Biochemist: Which surface of the RlpA-like protein double-psi beta-barrel domain-containing protein from Agaricomycetes does this nanobody cover?

The target is: MFSTTKLFTLAAAALYASSSLVGVHATQATWYQPNGELGACGAPSQNSDLVVALPASKYDGGDNCWRHIGIHYEGKYVDATVVDMCPGCDDNHIDISEGTFEKLADLGDGIIKITWEYAS

The starting nanobody is: QVQLQESGGGLVQAGGSLRLSCAASGYTSSINVMGWYRQAPGKEREFVAAINRSGNPGYADSVKGRFTISRDNAKNTVYLQMNSLKPEDTAVYYCAALLLRKKTVYTYWGQGTQVTVSS

Structural biologist: Mainly the target's stretch from A40 to P44, another running from helical Y59 through a loop to W66, and nearby M85. Numbering is sequential along each chain, not an antibody scheme. All structures and binding changes here are computed predictions, not observations.

Biochemist: The binder's N32, in CDR1, hydrogen-bonds to the target backbone at D60 and G61 and rests against G61 and G62. Does N32I help or hurt?

Structural biologist: Neither, by prediction, so the starting design remains the running best. Isoleucine loses those hydrogen bonds but lies against target Y59 and G61. Binder N52 trades its bond to target C65 for contact with G62, and binder S54 gains a hydrogen bond to target D63. Gains and losses may cancel.

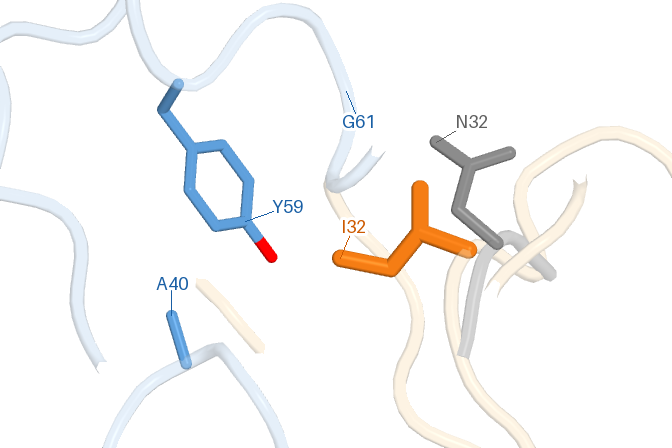
N32I near target A40, Y59 and G61, with the old binder laid onto the new pose, the old side chain gray, the new orange and target residues blue. Dashes in these pictures mark polar contacts in a single prediction; the text follows the consensus of the predictions, so the two can differ.

Biochemist: In CDR3, V105 touches target A40. Does V105E raise binding?

Structural biologist: It doesn't; predicted binding falls, and the nanobody cannot be placed reliably. A carboxylate is probably costly to strip of water beside alanine's methyl group.

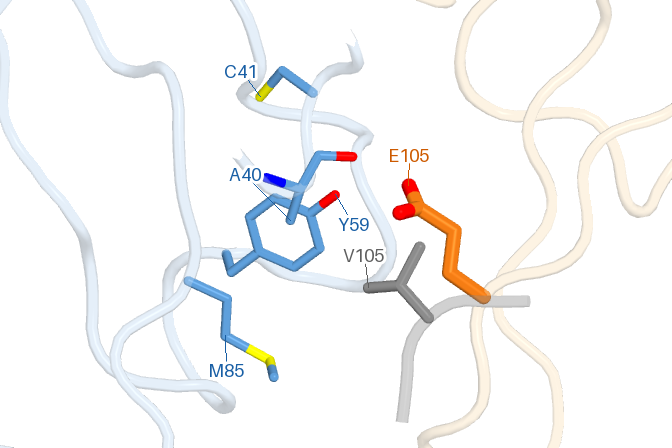
V105E with target A40, C41, Y59 and M85.

Biochemist: CDR2's N52 hydrogen-bonds to the target backbone at D63 and C65. How does N52F change binding?

Structural biologist: It erodes predicted binding, leaving the new contacts uncertain. A phenyl ring cannot replace the amide's hydrogen bonds and may crowd the loop.

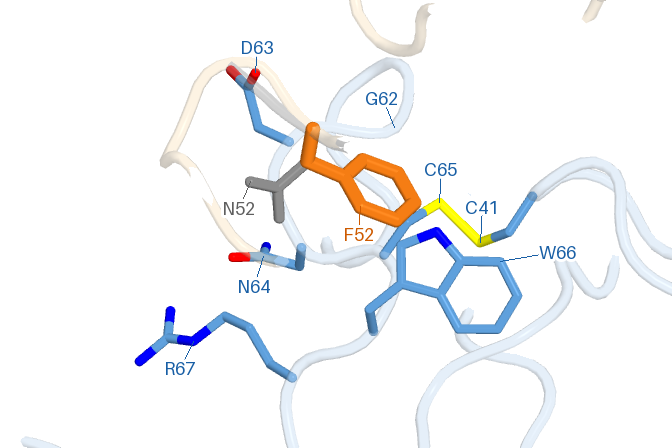
N52F laid onto the earlier design's pose, with target C41 and G62 through R67.

Biochemist: A50, also in CDR2, sits against target W66. Is A50Y a help or a hindrance?

Structural biologist: A hindrance, as modelled, and no dependable arrangement emerges. Aromatic rings can stack, but there may be room here for little beyond a methyl group.

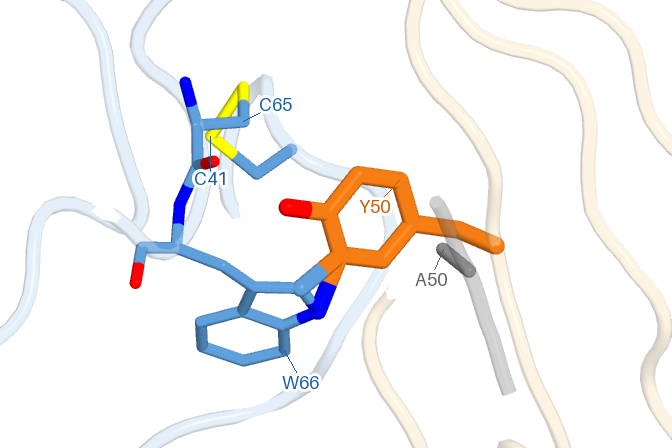
A50Y beside target C41, C65 and W66.

Biochemist: CDR1's V33 nestles against target G62 and C65. Tell me whether V33G raises binding.

Structural biologist: No, it lowers computed binding, and the docking is uncertain. Glycine removes the side chain that met the target loop and may also make CDR1 floppier.

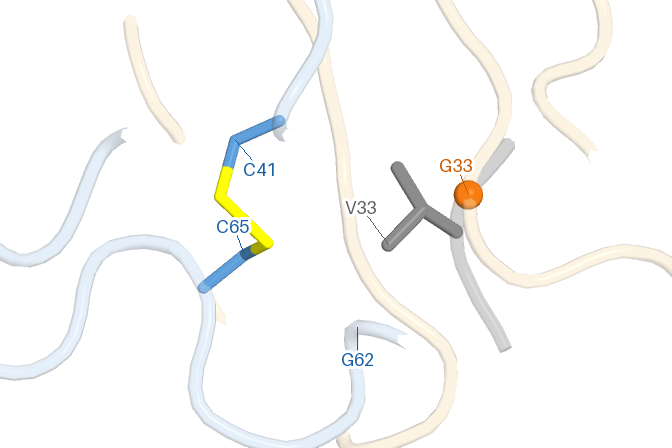
V33G with target C41, G62 and C65.

Biochemist: Back to binder N32 and its bonds to the target's D60 and G61 backbone. What does N32Q do?

Structural biologist: It weakens predicted binding, with no trustworthy geometry to inspect. Glutamine keeps the amide, but its extra methylene may carry that group past its backbone partners.

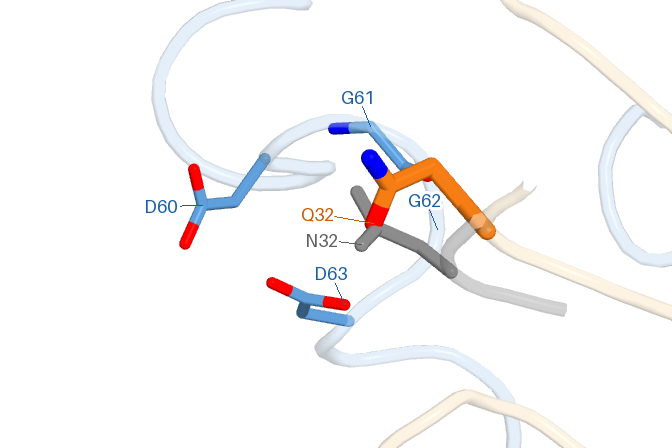
N32Q beside target D60 through D63.

Biochemist: Does V105Y, replacing the binder's valine against target A40, help or hurt?

Structural biologist: It hurts in the prediction, and the contacts are unresolved. I suspect tyrosine is too bulky for a spot that accommodates a compact, branched side chain.

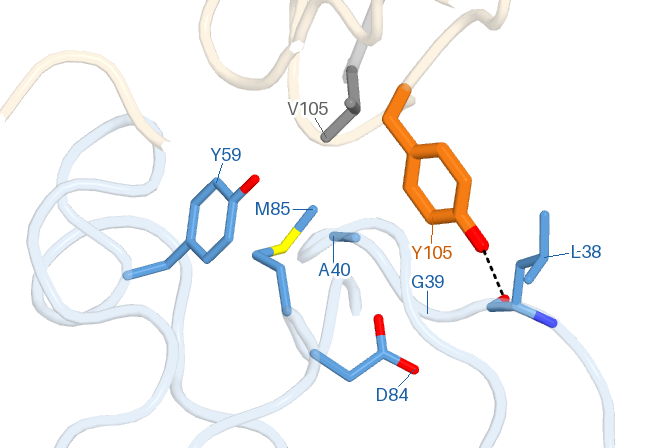
V105Y among target residues including A40, Y59 and M85.

Biochemist: N32L replaces the binder amide bonded to target D60 and G61 with leucine. Does binding rise?

Structural biologist: It is predicted to drop, with no convincing placement. Leucine gives up side-chain hydrogen bonding as isoleucine does, but its different branching may deny it the compensating contacts.

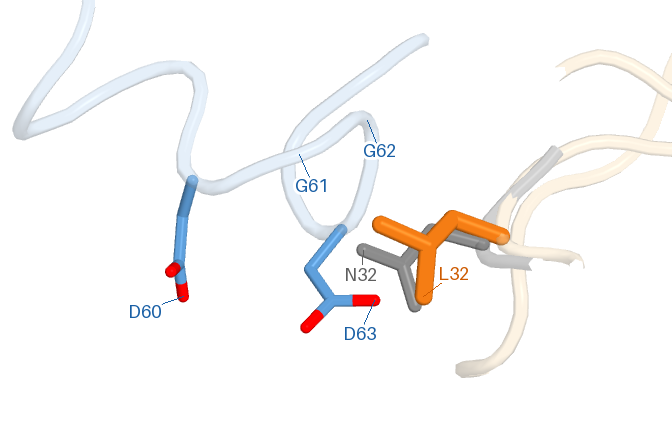
N32L near target D60 through D63.

Biochemist: Briefly, how does V33T affect the binder, given that valine meets target G62 and C65?

Structural biologist: It erodes modelled binding, and the interface is in doubt. Threonine is nearly valine's shape, which suggests that a hydroxyl is a poor substitute for a nonpolar methyl here.

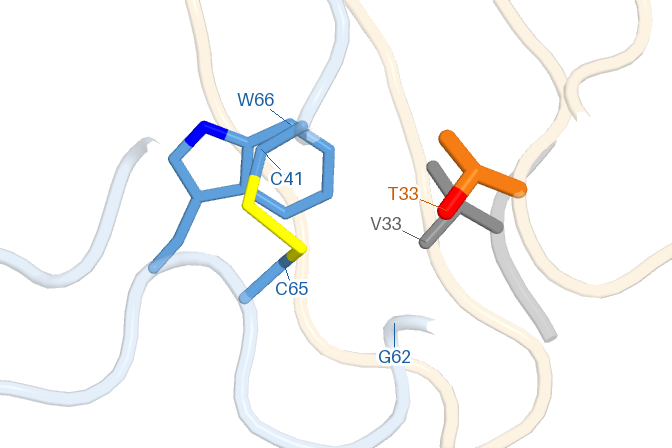
V33T with target C41, G62, C65 and W66.

Biochemist: A50I enlarges the binder's alanine against target W66. Help or harm?

Structural biologist: Predicted harm, without a reliable picture of the complex. With both an aromatic and an aliphatic replacement faring worse, limited space is the simplest inference.

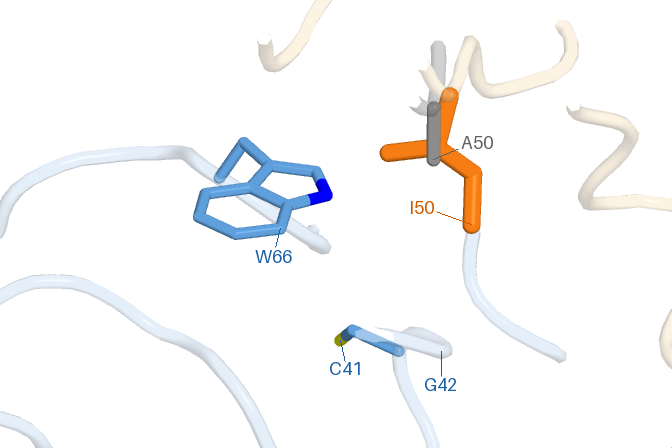
A50I beside target C41, G42 and W66.

Biochemist: Does V33K, at the binder's contact with target G62 and C65, strengthen binding?

Structural biologist: It doesn't; expected binding declines, and where the lysine settles is unclear. Taken with glycine and threonine, this suggests the site wants a compact hydrophobic side chain.

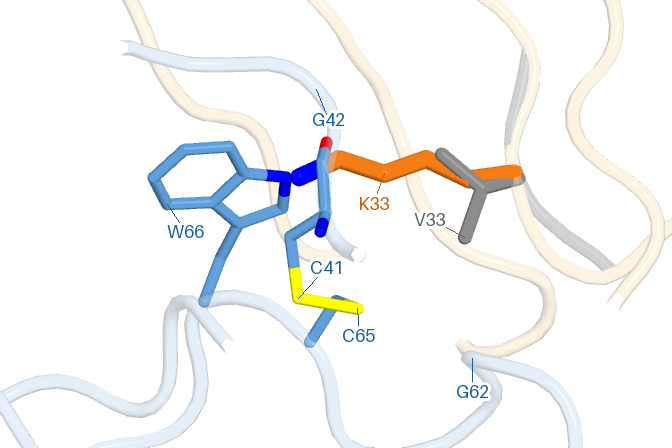
V33K laid onto the earlier design's pose, with target C41, G42, G62, C65 and W66.

Biochemist: L100 in CDR3 lies against target Y59, G61 and M85. How does L100F change binding?

Structural biologist: It boosts predicted binding greatly, and this variant becomes the running best. Phenylalanine meets the same residues, and its broad ring probably covers the tyrosine, methionine and exposed glycine backbone more fully. Elsewhere, binder N32 gains a hydrogen bond to target D63, while binder K103 leaves target A56.

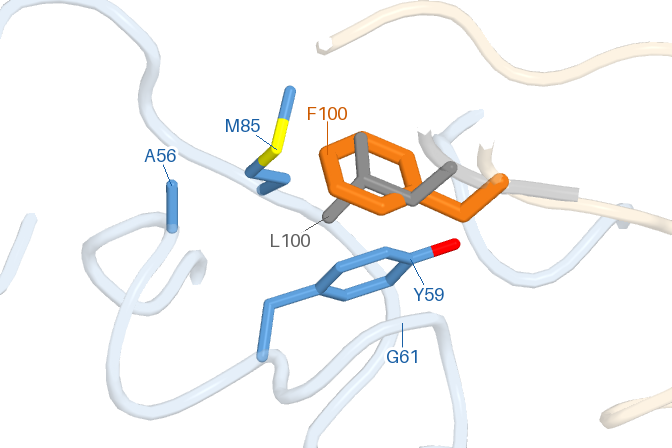
L100F with target A56, Y59, G61 and M85.

Biochemist: With L100F carried forward, take CDR2's S54, which has no steady target contact. Does S54V help or hurt?

Structural biologist: It hurts badly, by prediction. Valine only grazes target D63. A greasy group may hinder that carboxylate's hydration, though so slight a contact doesn't explain the size of the loss.

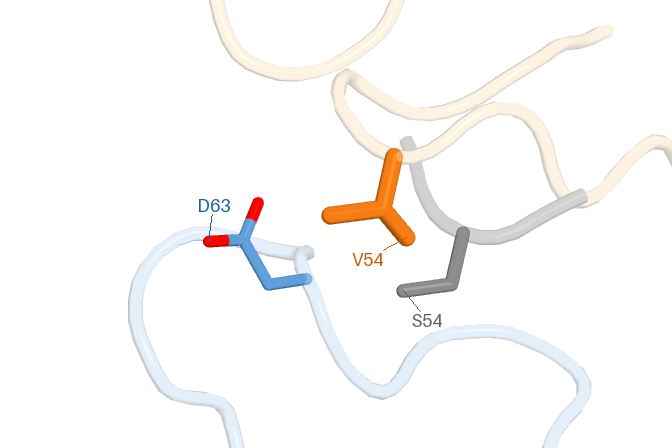
S54V beside target D63.

Biochemist: G58 in CDR2 just brushes target W66. Does G58A raise binding?

Structural biologist: No, computed binding falls sharply. Alanine does settle against W66, but binder N56 loses that tryptophan, and binder V33 loses target G62 and C65. The added methyl seems to act as a wedge, making a local contact while prying others apart.

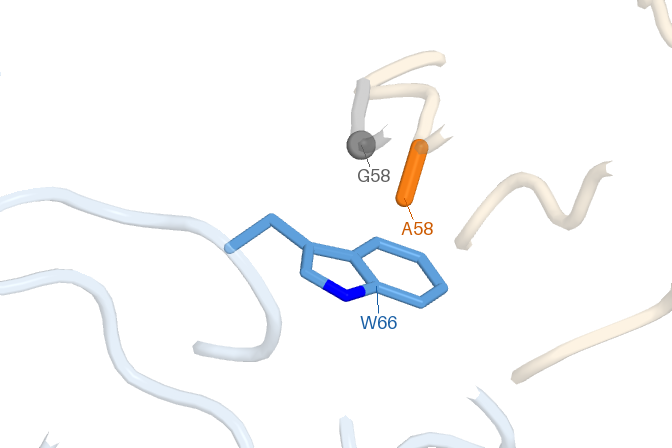
G58A with target W66.

Biochemist: In the running best, CDR2's R53 forms a salt bridge with target D63. What does R53K do to binding?

Structural biologist: It erodes it severely in the prediction. Lysine scarcely reaches D63, and binder N32 loses its hydrogen bond there too. The charge is unchanged, so arginine's reach and flat, hydrogen-donating guanidinium group probably matter.

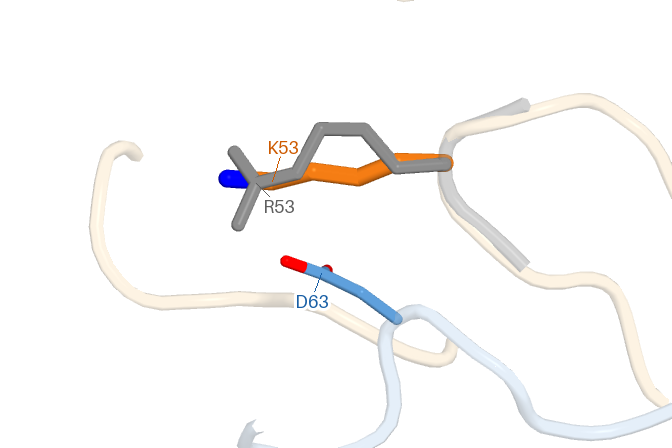
R53K near target D63.

Biochemist: N52G removes the binder side chain bonded to the target's D63 and C65 backbone. Help or hurt?

Structural biologist: It hurts modelled binding. Glycine merely skims target G62. Binder V33 gains target C41 but loses G62, and binder N32 loses its hold on G62 and D63. As with phenylalanine, the missing amide likely leaves the target loop less well anchored.

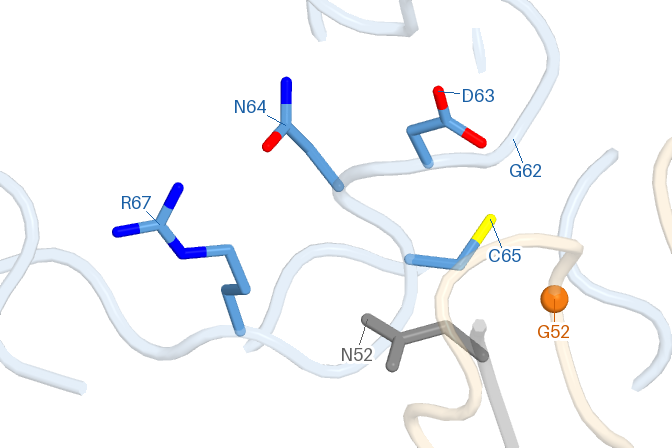
N52G with target G62 through C65 and R67.

Biochemist: Say whether V105I, at the binder's contact with target A40, raises binding.

Structural biologist: It doesn't; predicted binding is about flat, so the running best keeps valine. Isoleucine touches the same alanine. Unlike glutamate or tyrosine, it preserves the branched hydrocarbon character that apparently suffices here.

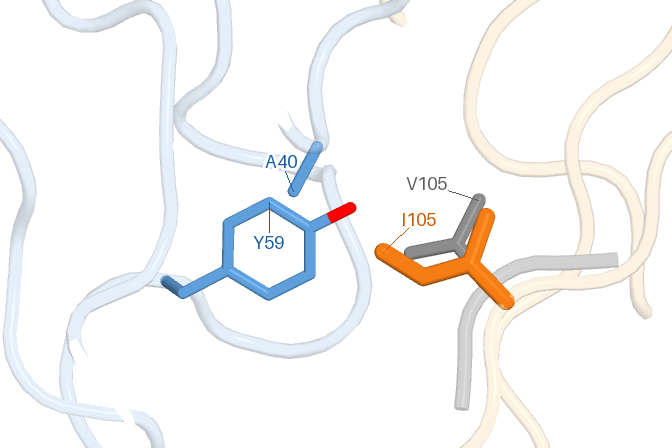
V105I beside target A40 and Y59.

Biochemist: Binder N32 now rests against target G61 and G62 and hydrogen-bonds to D63. How does N32D change binding?

Structural biologist: It cuts predicted binding steeply. Aspartate makes only glancing contact with G61. Binder N52 gains a hydrogen bond to the target's G62 backbone, but binder V33 loses G62 and C65, and binder R53 loses its salt bridge. Repulsion from the target's acidic D60 and D63 is a plausible cause.

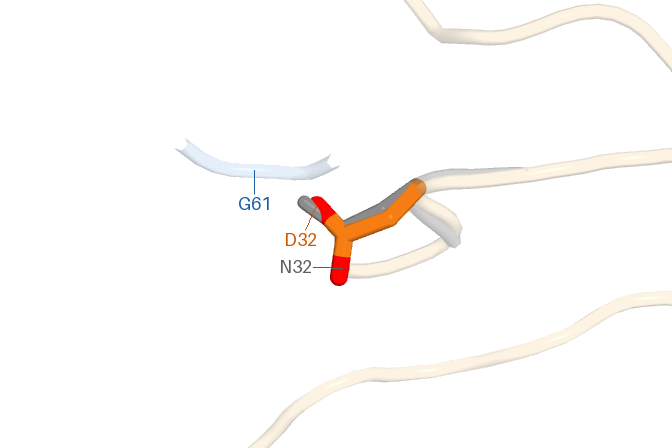
N32D near target G61, with the old binder laid onto the new pose.

Biochemist: N32S shortens that same binder residue facing target G61, G62 and D63. Does it help or hurt?

Structural biologist: It helps, as predicted, and becomes the running best. Serine hydrogen-bonds to the target backbone at G61, G62 and D63, while keeping the contact with G62 and the existing bond to D63. Its small, neutral hydroxyl probably fits closer into the loop than an amide can.

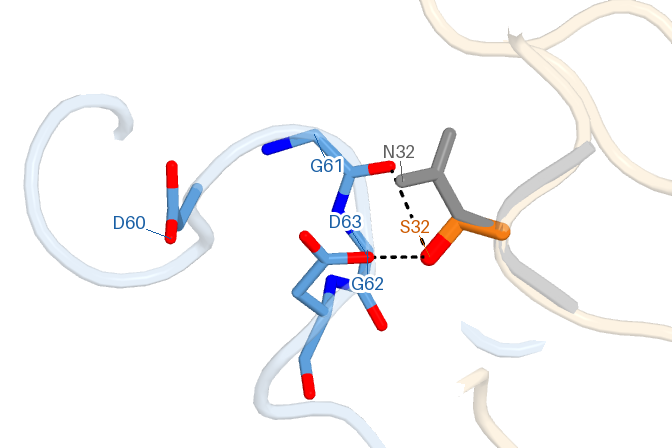
N32S with target D60 through D63.

Biochemist: Which design is best overall?

Structural biologist: N32S+L100F, which has a confidently modelled interface and is predicted to bind far better than the start.

Its sequence is: QVQLQESGGGLVQAGGSLRLSCAASGYTSSISVMGWYRQAPGKEREFVAAINRSGNPGYADSVKGRFTISRDNAKNTVYLQMNSLKPEDTAVYYCAALLFRKKTVYTYWGQGTQVTVSS

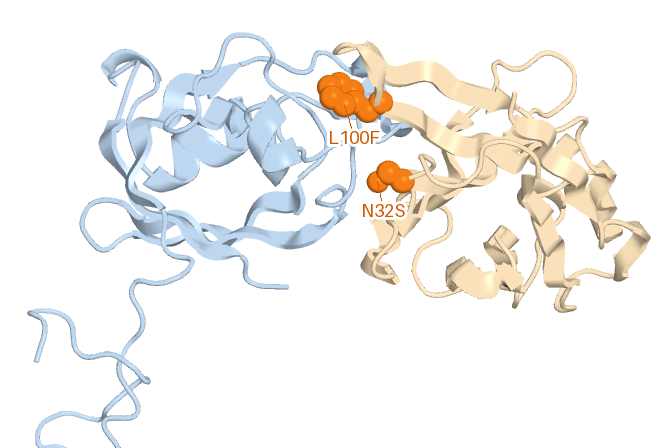
The whole final complex, with the target pale blue, the binder pale orange and the N32S+L100F side chains as orange spheres.

Biochemist: So what does this target want from a binder?

Structural biologist: The predictions favor precise polar partners for the target's G61 to C65 loop: a small neutral hydroxyl at binder position 32, asparagine at 52 for the backbone, and arginine at 53 for target D63. They also favor well-fitted nonpolar groups: phenylalanine at binder position 100 over target Y59 and M85, valine at 33, and valine or isoleucine at 105. Binder Y37, F47, N56 and L98 complete the interface around target C41 to P44, W66 and R67, though no substitution tests them.

The predictions argue against enlarging binder A50 or G58 beside target W66, and against aspartate, glutamine or leucine at binder position 32. They likewise disfavor removing the side chain or adding polarity at 33, losing the amide at 52, lysine at 53, valine at 54, and an acid or a large ring at 105.